Researcher: This site on gluconokinase mixes small hydrophobic side chains with charged ones along a mostly helical surface, so a binder has to cover nonpolar patches while accommodating the charges beside them.

The target sequence is: MVPVHIVLMGVSGSGKSQLAAELQSRTGFTGATAEELQPAEVRAKMAGGGFVSPDDRLPWAYAIRDWLTDQARQGHSTVVVSLGLGRRARDIFRQAEGFVFFVHVHGTEDVIVERIRQREGVAPDDAMREVLRQQYAELERLRADEPGVRLDASRPPEVLADAALASLTVAERAWEVDSESV

The starting design, a 92-residue minibinder, is: GVTLEDLRRLLREYIRRMRAITDEEDREYFRKKREVLEAMAEIAFRAHRDYAGDPQKRQDIYDLFRELLDRFLRNYRRALRRRRRARERRRQ

Co-folded model of the target and the binder:
Amino acid sequence: MVPVHIVLMGVSGSGKSQLAAELQSRTGFTGATAEELQPAEVRAKMAGGGFVSPDDRLPWAYAIRDWLTDQARQGHSTVVVSLGLGRRARDIFRQAEGFVFFVHVHGTEDVIVERIRQREGVAPDDAMREVLRQQYAELERLRADEPGVRLDASRPPEVLADAALASLTVAERAWEVDSESV
Amino acid sequence: GVTLEDLRRLLREYIRRMRAITDEEDREYFRKKREVLEAMAEIAFRAHRDYAGDPQKRQDIYDLFRELLDRFLRNYRRALRRRRRARERRRQ
């Protein structure tokens, strides 16, 4: 069986971590976050109070790809929490060994702001709102050629996990059927 | 509320629609793809049973399953068109 990488994507506050936990519980897959996988240079920059720039995103994406490949070579399937908003980063992830499947946990800005308010007890400040706007500006929808599914962040995480696993089953097995026709 | 039979009826309708667009030359391809769809459906059936006593989650499962069936059928149509074109090119 080919190792599988479920890569969760979506803006900050969308509920990716809760869905990741549900998926890990059901699958036993190895979990990781993009933060845990960030390059040392990016980590040092953030520790010094700096901000992540567009120039940091490619090295970060390559680090995630390399980690996915290392896991696959060990026979491990994974669940990774990432932003994964742009096509370029997603193309890098797909270079990994294994079958990469994207799950976009989607919500409108208003929905996300309300989720943050309820969790934090206070509305996001101007800095956080700007971060969200930048993430939405970077968001490129999943294309038809990218294995994945877009799910509504407002649904319960258990139902989202069911839909993600159903979609993964289709993508994985349909690919096997189509490749046999060669 | 949504019942297990509602989900089964929905699956049967989409299998019927798949069959209606499938040429005899693609009969085995249809059987293999139907098995994929049935595997997806078993996940939906299990989820439905797990959500006994929760009509809203059962409705959510039904709505999501229908969305996934629609996507599967669209992709199936596209695949059949590619296969027909490939056969046409080989005959020339």

How do they meet?

Modeller: The binder's second and third helices lie against the target's C-terminal helix and nearby residues. All the structures and binding outcomes here are computed predictions, not measurements.

Researcher: Binder R71, on helix 3, hydrogen-bonds to the backbone of target G148. Would R71E be predicted to bind more strongly or more weakly?

Modeller: More weakly, it seems. E71 only grazes G148. Glutamate cannot donate a hydrogen bond as arginine does, which probably accounts for the loss.

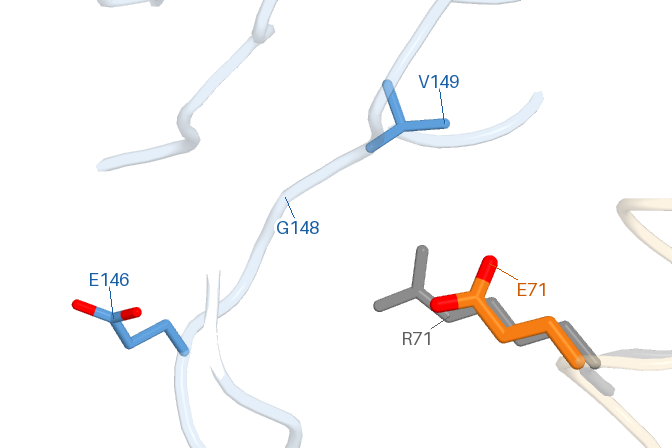
R71E is shown with the old side chain in gray, the new in orange, and target E146, G148 and V149 in blue. Only one of the repeated predictions is pictured each time, with dashes for its possible hydrogen bonds; the text follows the consensus of the predictions, so the two can differ.

Researcher: Binder F72, also on helix 3, rests against target V170. Could F72H boost predicted affinity?

Modeller: No, it likely reduces binding greatly. No reliable bound arrangement emerges, so the new contacts are unknown. Histidine may be too small and polar to replace the phenyl ring against valine.

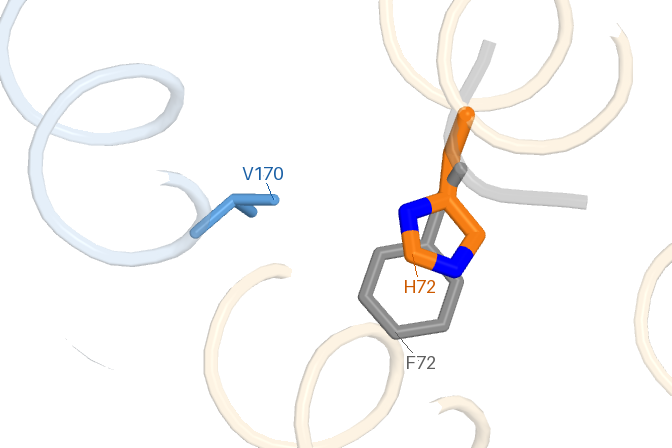
F72H is shown beside target V170.

Researcher: On helix 2, binder Y29 lies against target V177 and hydrogen-bonds to D178. Summarise the binding consequence of Y29L.

Modeller: Reduced binding is predicted. L29 scarcely reaches V177 and has no hydroxyl for D178. Tyrosine apparently suits this spot by serving both its nonpolar and its acidic neighbour.

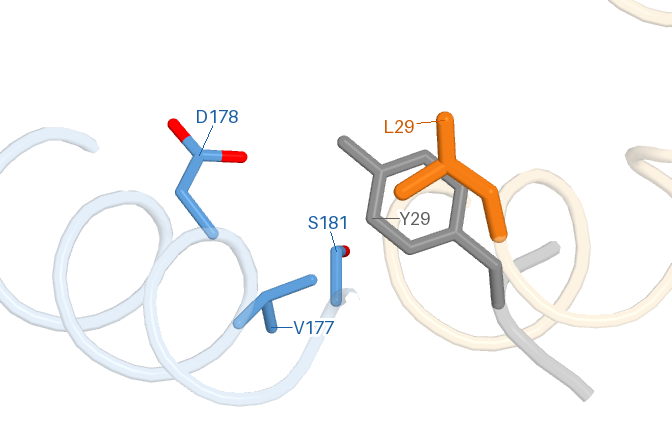
Y29L is shown with target V177, D178 and S181.

Researcher: Back at binder R71, with its bond to the target's G148 backbone, would R71L make a stronger or a weaker candidate?

Modeller: Much weaker, according to the prediction. This mutant cannot be placed on the target with confidence. Both glutamate and leucine lack arginine's positive charge and hydrogen-bond donors, suggesting that its polar tip matters.

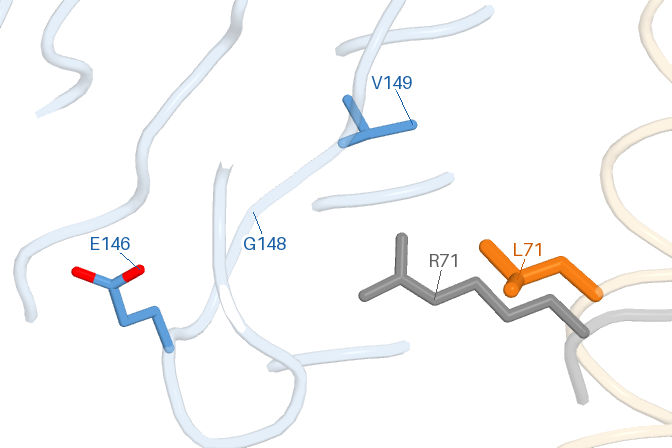
R71L is shown with target E146, G148 and V149.

Researcher: Binder K32, on helix 2, leans on target V177 and forms a salt bridge with E180. Could K32Y improve predicted binding?

Modeller: No, binding is expected to fall sharply, and there is no trustworthy complex to inspect. Lysine offers a flexible hydrocarbon stem to the valine and a charge to the glutamate, a combination that a rigid, neutral ring probably cannot replace.

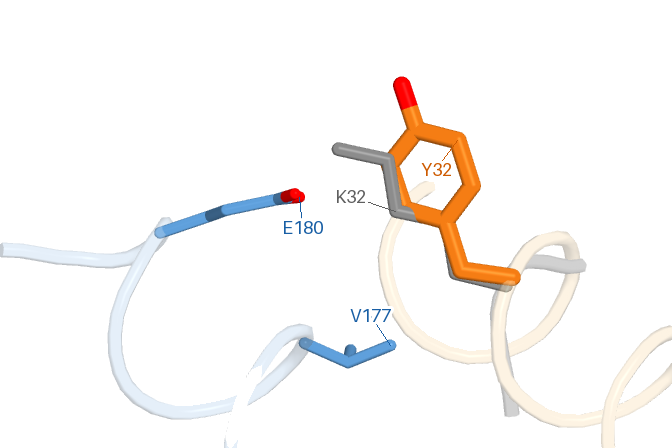
K32Y is laid onto the earlier design's pose, beside target V177 and E180.

Researcher: Binder D63, on helix 3, only brushes target R155. What is the consequence of D63E?

Modeller: Enhanced binding is predicted. E63 forms a salt bridge with R155, probably because the extra methylene brings the same charge within reach. This mutant replaces the starting design as the running best.

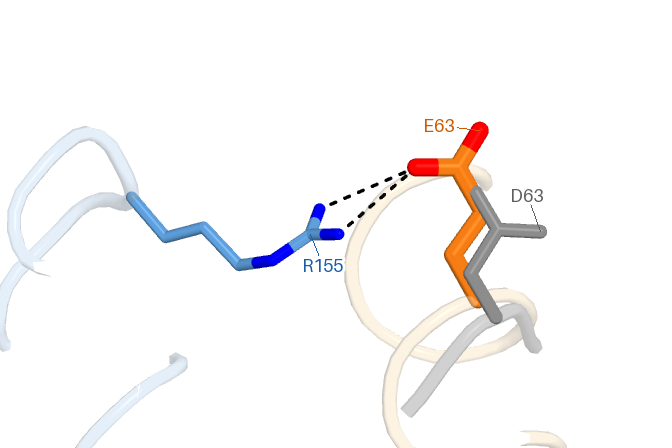
D63E is shown beside target R155.

Researcher: With that carried forward, would F72I, replacing the binder's ring against target V170, be stronger or weaker in the model?

Modeller: Far weaker, it seems, with no dependable binding geometry. Isoleucine is thoroughly nonpolar, so hydrophobicity alone appears insufficient here.

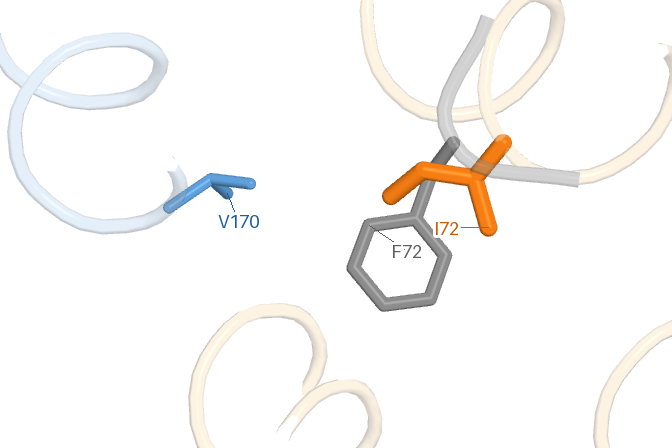
F72I is laid onto the earlier design's pose, beside target V170.

Researcher: Could F72V, at the same contact with target V170, raise predicted affinity?

Modeller: No, it likely lowers it greatly. V72 makes no lasting target contact. Binder L68 now meets V170, but binder I61 and L64 leave target V159, and binder E67 loses a salt bridge to target R155. Together, the replacements at 72 suggest that phenylalanine's reach and nonpolar ring help seat helix 3.

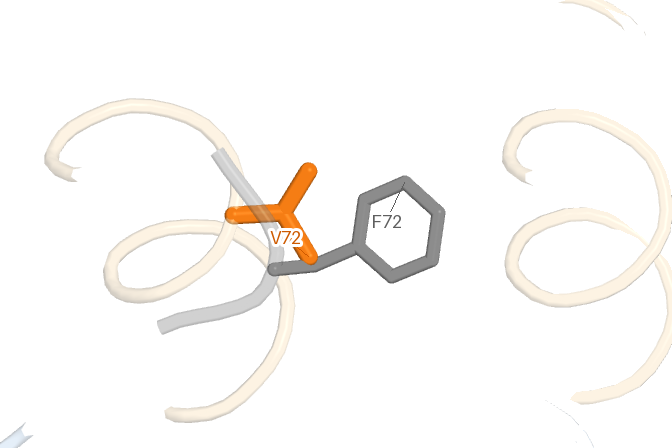
F72V is shown with the old binder laid onto the new pose and no target residue close enough to draw.

Researcher: In the running best, binder K33 on helix 2 sits against target V177. Sum up the effect of K33M.

Modeller: Improved binding is expected. M33 keeps V177 and adds target A174, although binder L64 slips off target V159. Methionine is flexible like lysine but uncharged, which plausibly suits this nonpolar patch. K33M joins D63E in the running best.

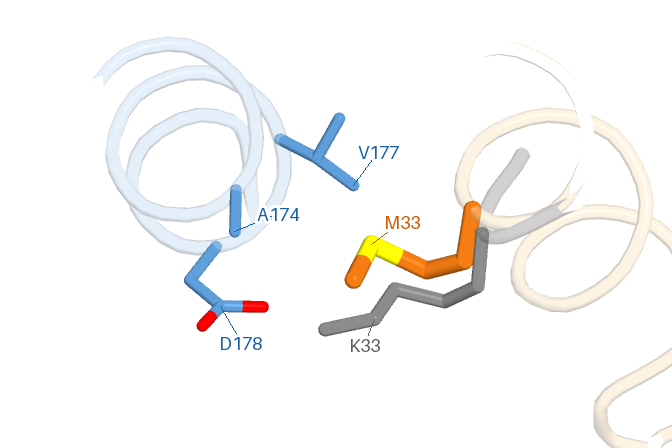
K33M is shown with target A174, V177 and D178.

Researcher: Binder R78, on helix 3, grazes A144 in a target loop. Would R78D be a stronger or a weaker candidate?

Modeller: Neither; predicted binding is about equivalent. D78 has no persistent target contact, and the original touch probably contributes too little for even a charge reversal to matter. The running best keeps R78.

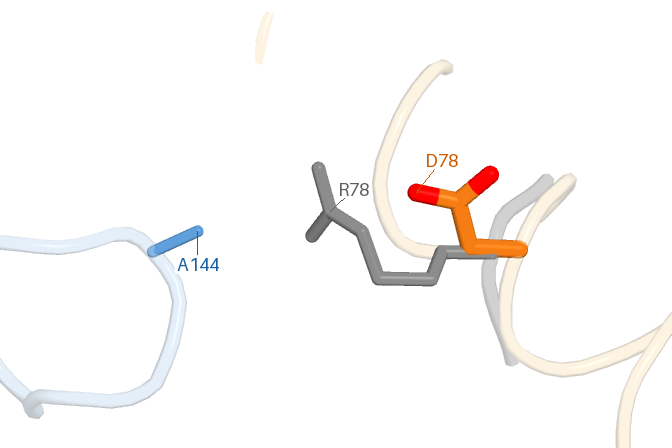
R78D is shown beside target A144.

Researcher: Binder M40, on helix 2, presses against target A166 and V170. Could M40G boost modelled binding?

Modeller: Yes, it likely does. G40 only skims target A166, T169 and V170, but contacts appear elsewhere: binder V36 with target A174, binder K57 with target E158, and binder L68 with target A166. Binder E67 loses its salt bridge to target R155. Removing bulk may let the surrounding side chains settle closer, outweighing glycine's usual cost in a helix. The running best takes on M40G.

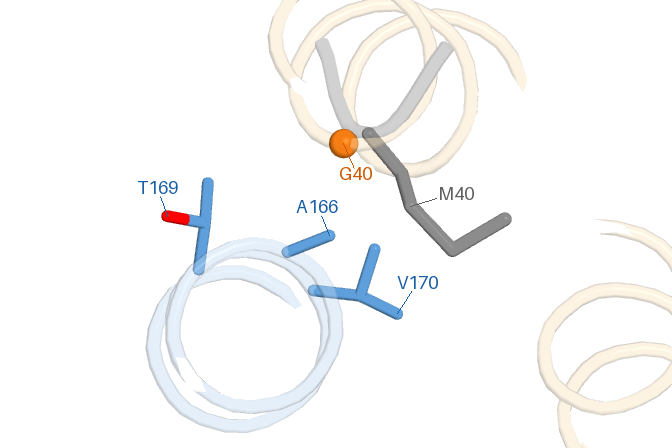
M40G is shown with target A166, T169 and V170.

Researcher: Binder R83, on helix 3, hydrogen-bonds to target S181. Summarise what R83Y does to binding.

Modeller: Greatly reduced binding is predicted, and the mutant's placement is uncertain. Losing the hydrogen bond, or a positive charge near the target's acidic tail, may contribute, but the contacts alone do not explain so large a drop.

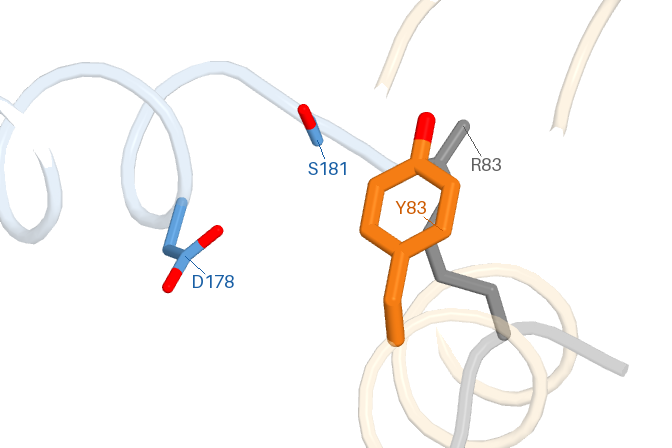
R83Y is laid onto the earlier design's pose, beside target D178 and S181.

Researcher: Binder D60, on helix 3, forms a salt bridge with target R155. Would D60I strengthen or weaken predicted binding?

Modeller: Neither; it seems roughly equivalent. I60 lies against target R155 and V159, and binder I61 gains contact with V159. Meanwhile binder L64 leaves R155, and binder R83 loses its bond to target S181. The new nonpolar contact may offset these losses. The replacement is not kept.

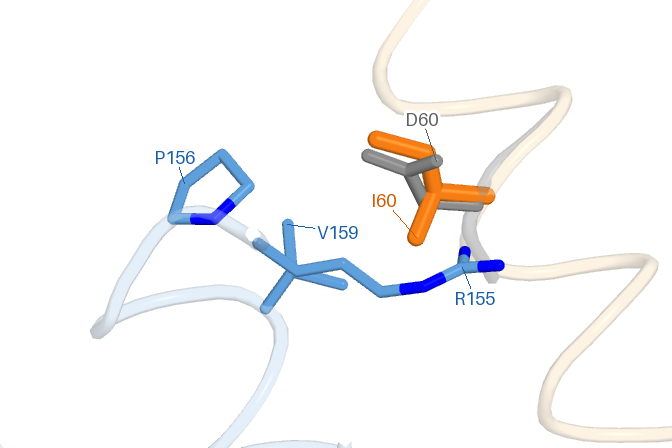
D60I is shown with target R155, P156 and V159.

Researcher: Could D60Q, at that same salt bridge to target R155, increase predicted affinity?

Modeller: No, binding likely stays level. Q60 hydrogen-bonds to R155, while binder R83 again lets go of target S181. A charge at 60 seems dispensable, perhaps because binder E63 also pairs with R155. The running best retains D60.

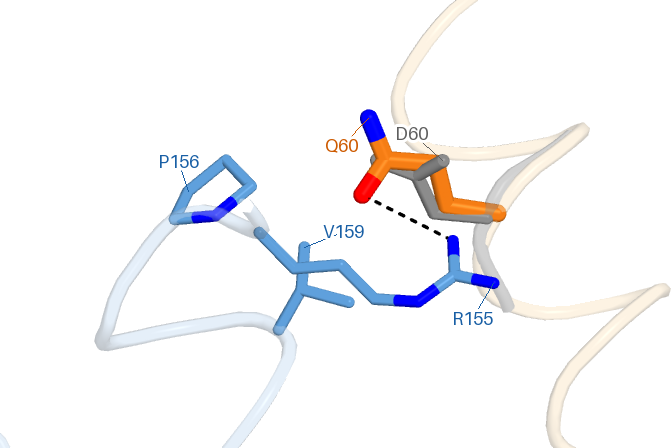
D60Q is shown with target R155, P156 and V159.

Researcher: Binder Q59, on helix 3, has no consistent contact with the target. What follows from Q59R?

Modeller: Essentially unaltered binding is predicted. R59 finds no stable partner either, which probably explains the tolerance. The bond from binder R83 to target S181 disappears here too, without evident cost. The running best is unchanged.

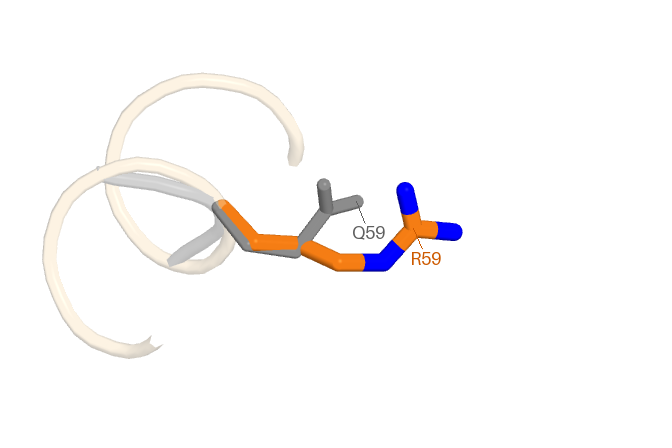
Q59R is shown with no target residue close enough to draw.

Researcher: Binder A47, on helix 2, rests on target D162. Would A47G be a stronger or a weaker candidate?

Modeller: Neither, by the prediction. G47 hardly meets D162. Binder I43 gains contact with target D162 and L165, while binder Y51 gains a hydrogen bond to the target's V159 backbone but stops packing against D162. Binder R83 loses its bond to target S181. These shifts appear to cancel, and A47 stays.

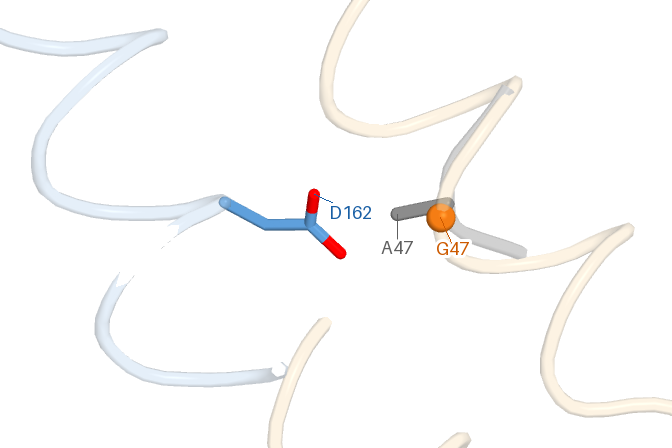
A47G is shown beside target D162.

Researcher: Which design is best overall?

Modeller: The one carrying D63E, K33M and M40G. It is predicted to bind far better than the start, and its interface is modelled with confidence.

Its sequence is: GVTLEDLRRLLREYIRRMRAITDEEDREYFRKMREVLEAGAEIAFRAHRDYAGDPQKRQDIYELFRELLDRFLRNYRRALRRRRRARERRRQ

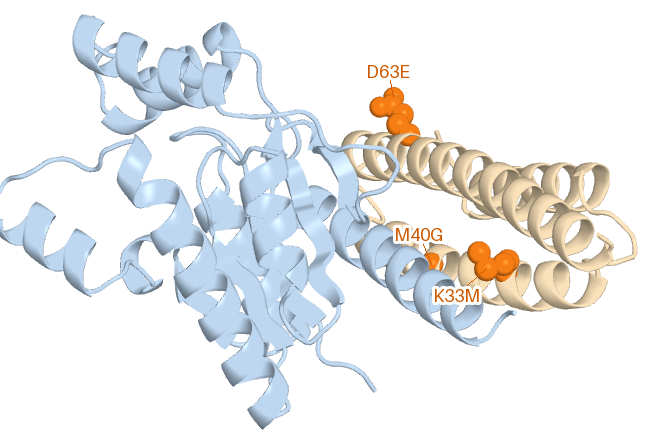
The final complex is shown with the target in pale blue, the binder in pale orange, and the replacements K33M, M40G and D63E as orange spheres.

Researcher: What does this target want from a binder?

Modeller: The predictions favor close nonpolar cover of target A166, V170, A174 and V177. On the binder, that means phenylalanine at 72, methionine at 33, and glycine in preference to methionine at 40. Binder V36, I43 and L68 share that surface, while Y51 and K57 engage the region around target E158, though no replacement tests these residues.

Around that core, they favor side chains that reach polar partners: binder Y29 for target D178, binder K32 for target E180, and binder E63 for target R155. Arginine is preferred at binder 71, which in the final design touches target V149 and hydrogen-bonds to S167. It is also preferred over tyrosine at 83, although its bond to target S181 seems dispensable.

Binder positions 47, 59, 60 and 78 tolerate the replacements tried. The predictions argue against a smaller or more polar residue at 72, leucine in place of tyrosine at 29, and giving up the long, positively charged side chains at 32, 71 and 83.